# A nanobody against peptide deformylase

The surface this nanobody covers on peptide deformylase is built mostly from helices and loops near the target's C-terminus, with a strand and neighbouring loops on one flank and a stretch near the N-terminus on the other. It is rich in charged and polar side chains, including arginines and lysines whose long stems also offer nonpolar surface. All the structures and effects on binding described here come from computational prediction, and none has been measured in a laboratory.

Target sequence: MALRNIRKYGDSVLRKKCREVEKIDERLVTLIKDMLETMYDADGVGLAAPQVGILKRLFIVDIGDGPLVFINPEILDTDGKQVDEEGCLSLPGKTEPVMRPNYVKARALNEKGEEFEIEAEELLARAILHEYDHLNGTLFIDRTTKK

Starting nanobody: EVQLVESGGGVVQPGGSLRLSCAASGFTFSDSNLHWVRQAPGKGPEWVSSIDGYGFIKLYADSVKGRFTISRDNSKNTLYLQMNSLRPEDTALYYCARTEGNYINSMSELDAIDYSSQGTLVTVSS

Structure prediction before any mutation:
Amino acid sequence: MALRNIRKYGDSVLRKKCREVEKIDERLVTLIKDMLETMYDADGVGLAAPQVGILKRLFIVDIGDGPLVFINPEILDTDGKQVDEEGCLSLPGKTEPVMRPNYVKARALNEKGEEFEIEAEELLARAILHEYDHLNGTLFIDRTTKK
Amino acid sequence: EVQLVESGGGVVQPGGSLRLSCAASGFTFSDSNLHWVRQAPGKGPEWVSSIDGYGFIKLYADSVKGRFTISRDNSKNTLYLQMNSLRPEDTALYYCARTEGNYINSMSELDAIDYSSQGTLVTVSS
């Protein structure tokens, strides 16, 4: 397991659309472990694969209840609204108020290739949607009218 | 395959209303920022309105503010433009367009369009 370099704002990798994961093999499991270590070392609550230079539809989230791994995620439903400050490990020192749904229903594969569904609210919903955006080349600063 | 198919154009008197629809298929609708663009006879394309994937951020050209309302229904993969208080200068071919994962209020939105519909004609005349 190793720390990975977190790509920073201005790196073109952060603006690219990620490809689906075709197989969950030993290399992907190692990537997930490295991403978890990298996220925790940086005191983050989420990390997406493009933030470590890998253009795969994979992200992780841990808001204090243990890690959740999302492979090939799909957003099935969103509802409600919330506004709160967001930051990103790829934009250190920058925070902005961002409006997001306060509820999300998502489906993904876990690290064992098992399908799961999750209904999340408030901070967990925000974290899931923030990381999902990275898979489409969207940064949190794109979701505000401030520049 | 990505498809955007618009409908709802027609002839209307000044002060009237029309609602345009744009049905989308072949991509994850809720991931995309969507736009309405119009082209009046003998003029270049003009951005009209934009909406983000959540439907929270709605932007309008100054020429249509207060009269047009953009909306989306992600459960039906459909984008809408409600046009009220129509004026003769609103006469144009109206089409919907997609951009992916990008800043919604960028002035380069027309340059970032990767797919657009064919357009529906709106004619405002007495």

Residues are numbered sequentially along each chain, without an antibody numbering scheme. In the starting design, D31 of the binder's CDR1 loop hydrogen-bonds to target Y132 and N136. In CDR2, binder D52, Y54 and I57 gather around target R143, while binder Y54 and F56 cover target R100 and P101. In CDR3, binder Y103 rests against target D142. Each mutant is made from the best design so far and compared with it.

## The binder loops over the helices and strand

The first mutant combines D31K and Y54K, and the model says it weakens the interface. Binder D31 had hydrogen-bonded to target Y132 and N136, and binder Y54 to target R100; with the lysines, the nanobody cannot be placed reliably. Losing those bonds and bringing positive charge toward the target's arginines could both hurt, but the two changes cannot be separated. The starting design stays.

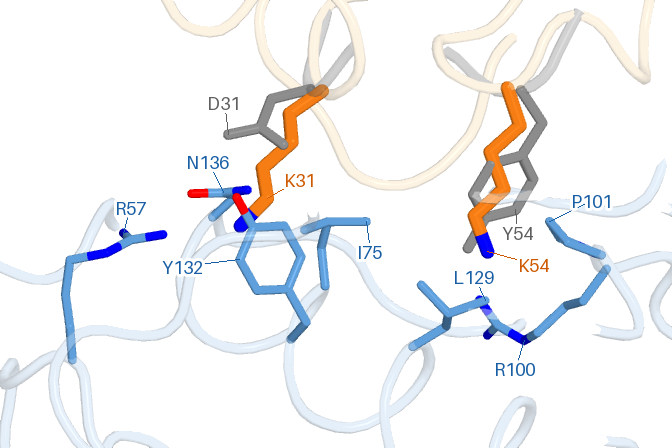
Y54K and D31K laid onto the earlier pose near target R100, P101, Y132 and N136, with old side chains gray, new ones orange and target residues blue. In every panel, a dashed line is a polar contact in that particular model; some don't hold up in repeat predictions, and the text doesn't count them.

With E100L and Y103R, predicted affinity turns out far higher. The contacts do little to explain it: neither glutamate nor leucine at binder position 100 holds a steady contact here, and R103 lies against target D142 much as the tyrosine did. Removing an acid near a partly basic surface may help, as may putting an arginine beside an aspartate, but neither change can take the credit alone. Both are carried forward.

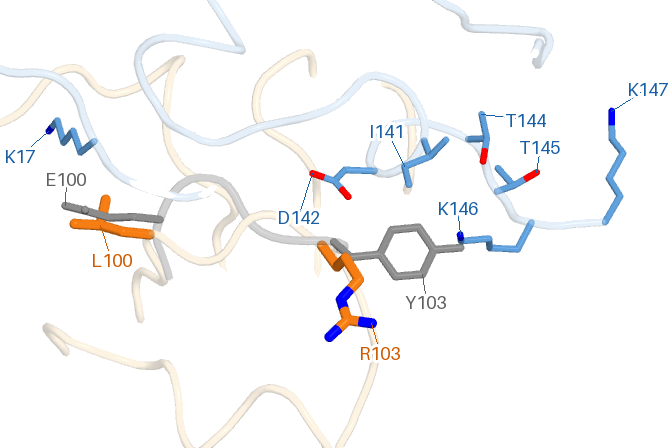
Y103R and E100L, with target K17, D142 and nearby C-terminal residues.

Y54M, assessed against the target, gives a large loss in predicted affinity. The binder's tyrosine hydrogen-bonds to target R100 and lies against R100, P101 and R143, whereas the methionine mutant has no dependable binding mode. Methionine is hydrophobic but lacks both the flat ring and the hydroxyl, which suggests that this site asks for more than nonpolar bulk. Y54 stays.

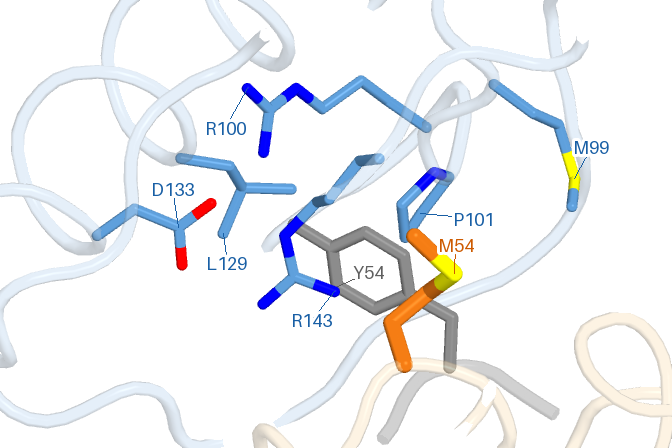
Y54M among target M99, R100, P101, L129, D133 and R143.

Our model estimates that S32Y boosts binding. The binder's serine had no lasting contact, and the tyrosine only grazes target K17, but binder L100 now settles against target K17 and N136. The benefit may therefore be indirect, with the larger CDR1 side chain helping to seat CDR3. Y32 joins the best design so far.

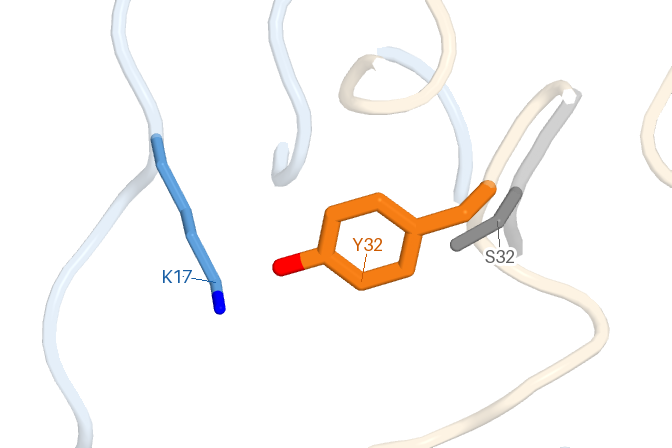
S32Y beside target K17.

For Y54R with N102R, the model says the interface is much weaker. Binder Y54 gives up its place among target R100, P101 and R143, while N102 had only brushed target R15, G137, T138 and D142. The mutant's position on the target is uncertain. An arginine between two target arginines is a plausible source of repulsion, though N102R may contribute too. Neither change is kept.

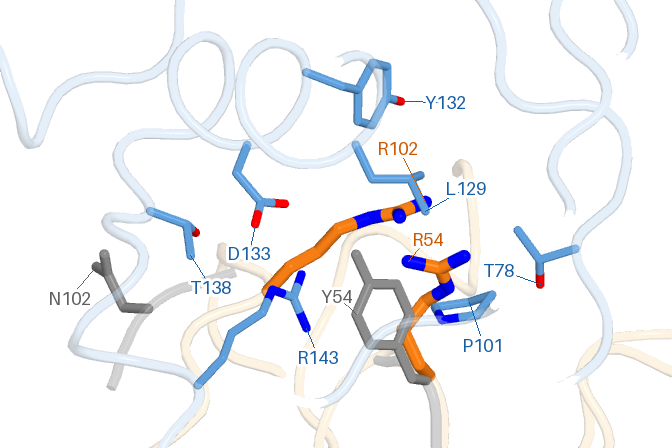
Y54R and N102R laid onto the earlier pose, with target P101, Y132, D133, T138 and R143.

Computed affinity after Y32E and F56W turns out far lower. Binder Y32 had skimmed target K17, and F56 had lain across target K81, M99, R100 and P101; now no reliable complex emerges. Tryptophan may be too large for the phenylalanine's seat, and glutamate may remove the support that Y32 seems to give CDR3. The pair is dropped without showing which matters more.

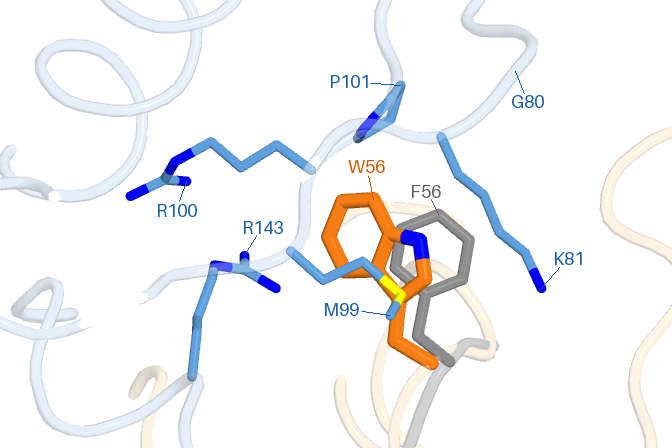
F56W laid onto the earlier pose, with target G80, K81, M99, R100, P101 and R143.

## CDR3 and its neighbours along the target's terminal segments

The mutant with L100F and R103N shows essentially no change in predicted affinity. Binder F100 covers target K17 and N136 as the leucine did, and N103 rests on target D142, where the arginine had only light contact with Y9 and D142. Unless the two effects cancel, position 100 accepts another hydrophobic side chain and position 103 does not need a positive charge. The best design so far retains L100 and R103.

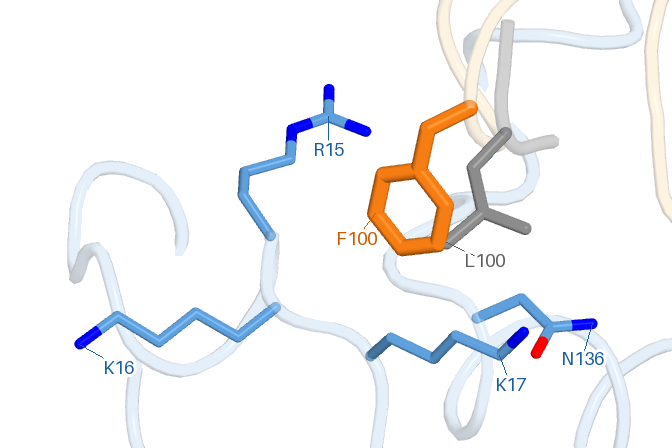
L100F with target R15, K16, K17 and N136.

Our model estimates that Y32D with N105D diminishes binding. Binder D32 still grazes target K17, and position 105 trades a glancing contact with target K147 for a firmer one with K146. Elsewhere, binder L100 leaves target K17 and N136, and binder I57 leaves target R143. Acids near lysines look attractive, but apparently do not make up for the lost packing. The result fits a supporting role for Y32 without isolating it, and both changes are set aside.

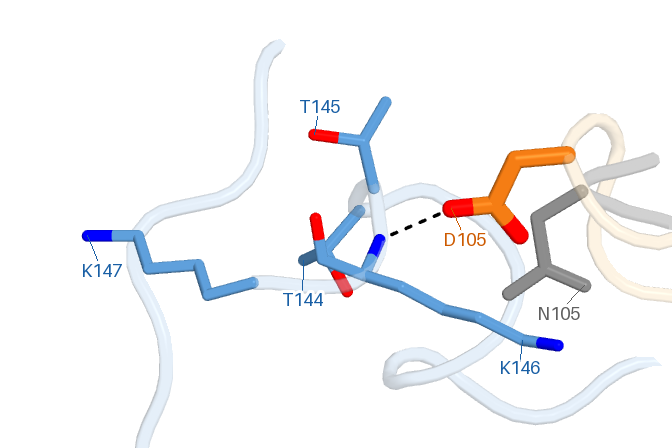
N105D beside target T144, T145, K146 and K147.

D52W and G101Y together, the model says, weaken the interface severely. Binder D52 had formed a salt bridge with target R143, and G101 had passed lightly over target T138 and D142. With two bulky rings in their place, the nanobody finds no convincing orientation. The missing salt bridge, crowding under CDR3, or both could be responsible. Neither change goes forward.

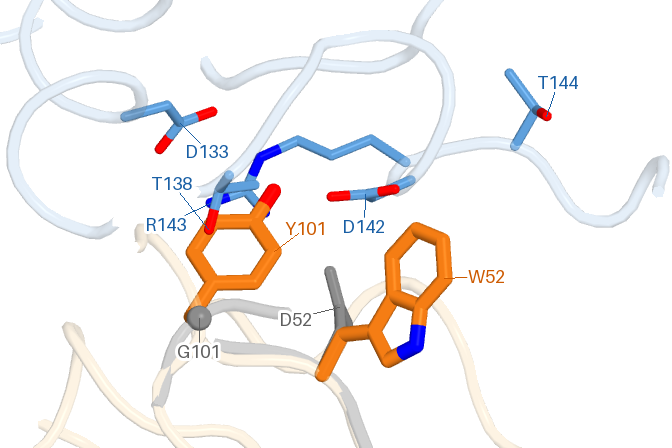
G101Y and D52W laid onto the earlier pose, with target D133, T138, D142, R143 and T144.

Following R103D, predicted affinity turns out higher. The binder's arginine had been at the edge of contact with target Y9 and D142; the aspartate sits against D142, and binder N105 gains a hydrogen bond to the backbone of target T144. Simple charge pairing would argue against two adjacent acids. Perhaps the loop settles differently, or the negative charge suits the wider basic neighbourhood. D103 is carried forward.

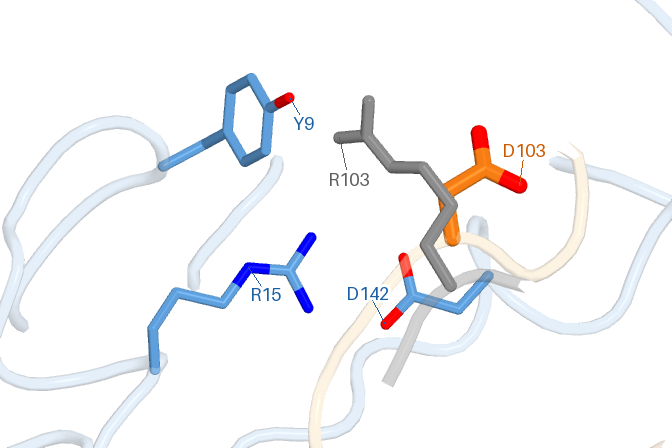
R103D with target Y9, R15 and D142.

## CDR2 and the flanking loops

F56V, set against the target, brings a loss in computed affinity. The binder's valine still reaches target K81, M99, R100 and P101, but neighbouring Y54 loses both its hydrogen bond and its packing with target R100, and picks up target T78 and L129. The phenylalanine thus seems to help position Y54 as well as cover its own patch. F56 stays.

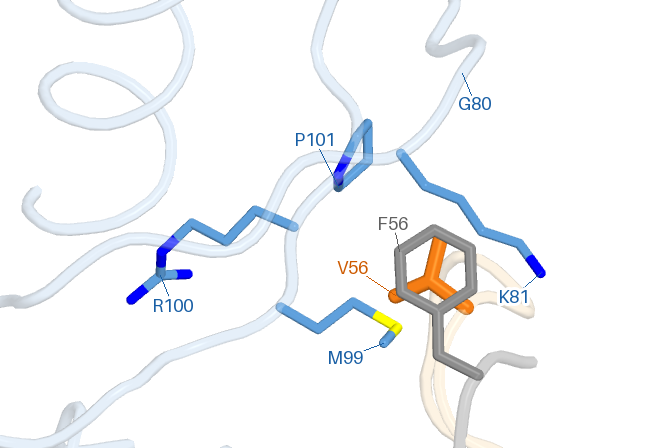
F56V with target G80, K81, M99, R100 and P101.

Our model estimates that G53A with L100Y sharply diminishes binding. Binder A53 brushes target R143 as the glycine did, but Y100 keeps none of the leucine's hold on target K17 and N136. The nanobody shifts, separating binder I57 from target R143 and breaking a hydrogen bond that the best design so far makes from the backbone of G101 to target R15. Since phenylalanine was tolerated at 100 in an earlier pair, the added hydroxyl or the new methyl group at 53 may be the difficulty. Both changes are discarded.

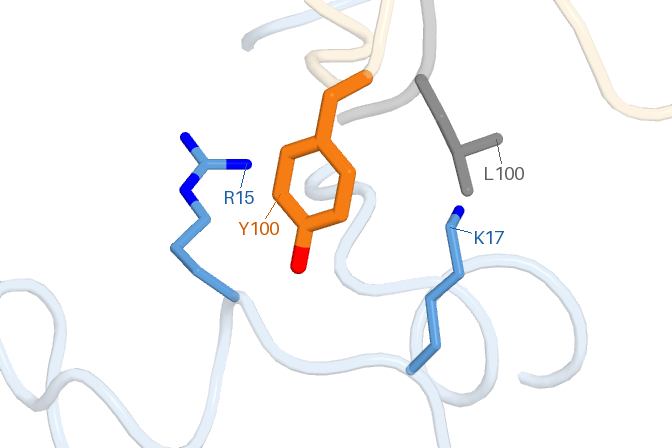
L100Y near target R15 and K17, with the old binder laid onto the new pose.

The model says F56M greatly weakens the interface. The binder's ring had spanned target K81, M99, R100 and P101, and with methionine there is no trustworthy placement to inspect. The two side chains are similar in size and both hydrophobic, so the rigid, flat shape of phenylalanine is probably what counts. It is retained.

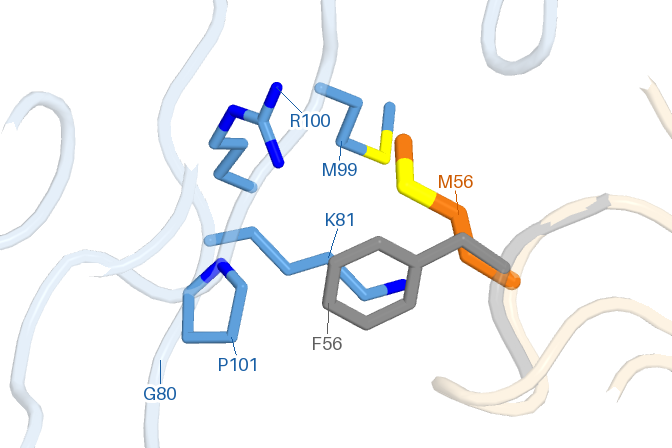
F56M laid onto the earlier pose, with target G80, K81, M99, R100 and P101.

## Around target R15, K17 and the C-terminal tail

Modelled affinity after Y32L and I104Q turns out much lower. Binder Y32 and I104 made only marginal contact, with target K17 and D142 respectively, yet the mutant cannot be positioned with any certainty. Such light contacts do not explain so large an effect. One or both residues may instead help shape the binder's loops, and both stay as they were.

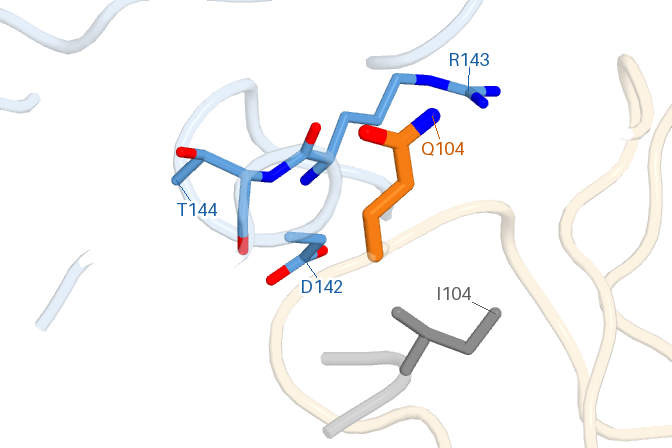
I104Q laid onto the earlier pose beside target D142, R143 and T144.

G101K, evaluated against the target, gives a large drop in predicted affinity. The binder's backbone hydrogen bond to target R15 disappears, and the lysine finds no steady partner. Binder Y32 gains a hydrogen bond to target K17, and binder I104 a backbone-to-backbone bond with target D142, but binder I57 and L100 both lose their packing. Glycine probably allows a close approach or a backbone turn that lysine cannot, and the new bonds do not appear to compensate. G101 is kept.

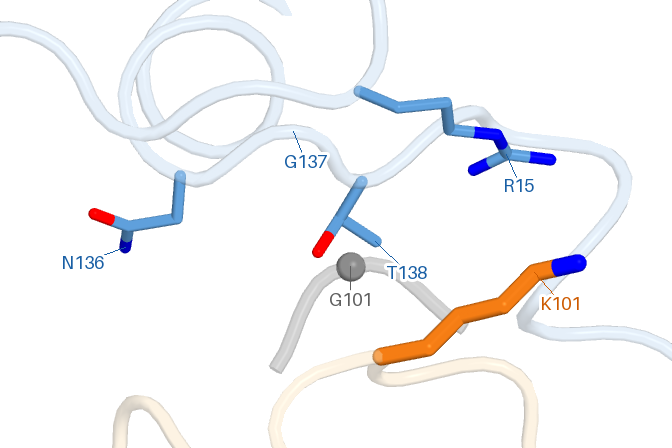
G101K with target R15, N136, G137 and T138.

Our model estimates that N105I reduces binding. The binder's asparagine hydrogen-bonds to the backbone of target T144, whereas isoleucine leans on target K147. A nonpolar side chain cannot make that bond, and contact with a terminal lysine, likely a mobile one, seems a poor exchange. N105 remains.

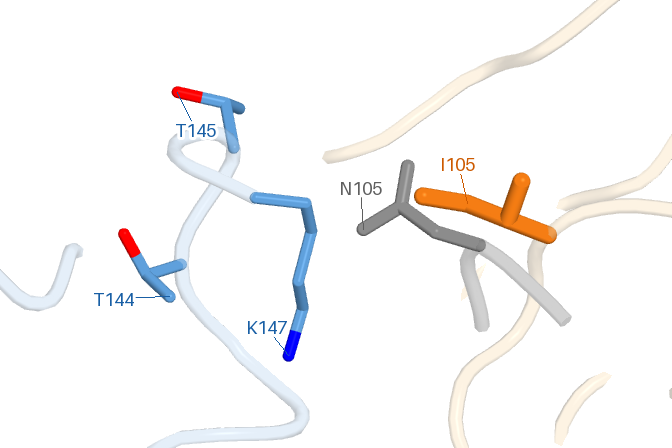
N105I with target T144, T145 and K147.

## The patch around target R100 and P101

With F56Q, the model says the interface is far weaker. Where the binder's phenylalanine lay over target K81, M99, R100 and P101, glutamine yields no well-defined complex. A flexible polar amide is presumably ill suited to a surface of methionine, proline and side-chain stems, in keeping with the preference for phenylalanine over valine and methionine. The change is not kept.

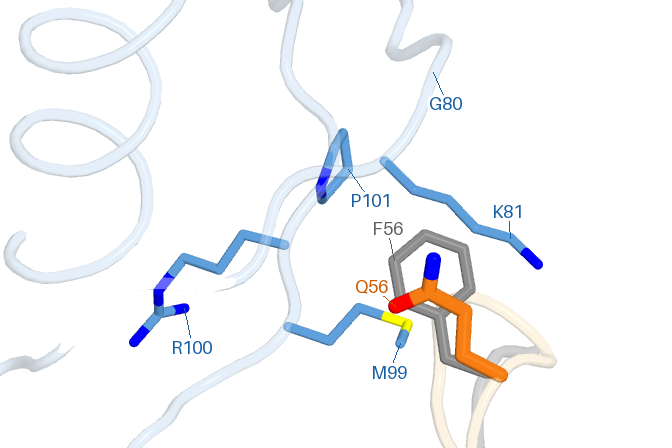
F56Q laid onto the earlier pose, with target G80, K81, M99, R100 and P101.

When Y54M is made again, now alongside Y32 and D103, predicted affinity turns out far lower. The binder once more gives up the tyrosine that bonds to target R100 and nestles against P101 and R143, and its placement becomes unreliable. The gains in CDR1 and CDR3 apparently cannot stand in for this part of CDR2, so Y54 stays.

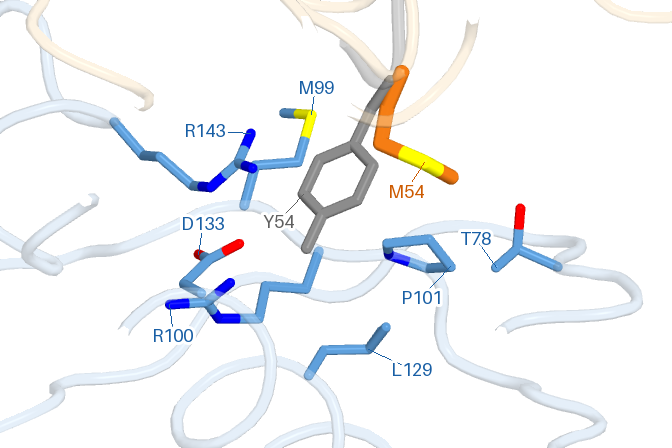
Y54M laid onto the earlier pose, with target T78, M99, R100, P101, L129, D133 and R143.

## The whole interface

The best design overall is the one produced by R103D. It differs from the start by S32Y, E100L and Y103D, is predicted to bind far better, and has a confidently modelled interface.

Final sequence: EVQLVESGGGVVQPGGSLRLSCAASGFTFSDYNLHWVRQAPGKGPEWVSSIDGYGFIKLYADSVKGRFTISRDNSKNTLYLQMNSLRPEDTALYYCARTLGNDINSMSELDAIDYSSQGTLVTVSS

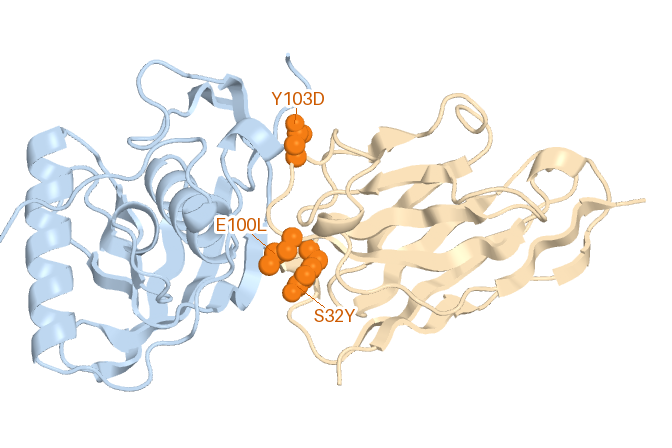
The whole final complex, with the target pale blue, the binder pale orange and the side chains that differ from the start as orange spheres.

The predictions favor a binder anchored by two CDR2 aromatics: a tyrosine at 54 that hydrogen-bonds to target R100 and lies against P101 and R143, and a phenylalanine at 56 across target K81, M99, R100 and P101. Beside them, binder D52 and I57 hold target R143, and binder D31 bonds to target Y132 and N136, although none of these three binder residues is tested alone. In CDR3, the favored side chains are a hydrophobe such as leucine at 100 against target K17 and N136, glycine at 101 with its backbone bonded to target R15, aspartate over arginine at 103, and asparagine at 105 for the backbone of target T144. A tyrosine at binder position 32 helps, apparently by seating L100.

The predictions argue against replacing either CDR2 aromatic with a smaller or more flexible side chain, adding bulk at binder position 101, or making position 105 nonpolar. They also caution against choosing a charge from the nearest target residue alone, and against assuming that a binder residue with little direct contact is free to change.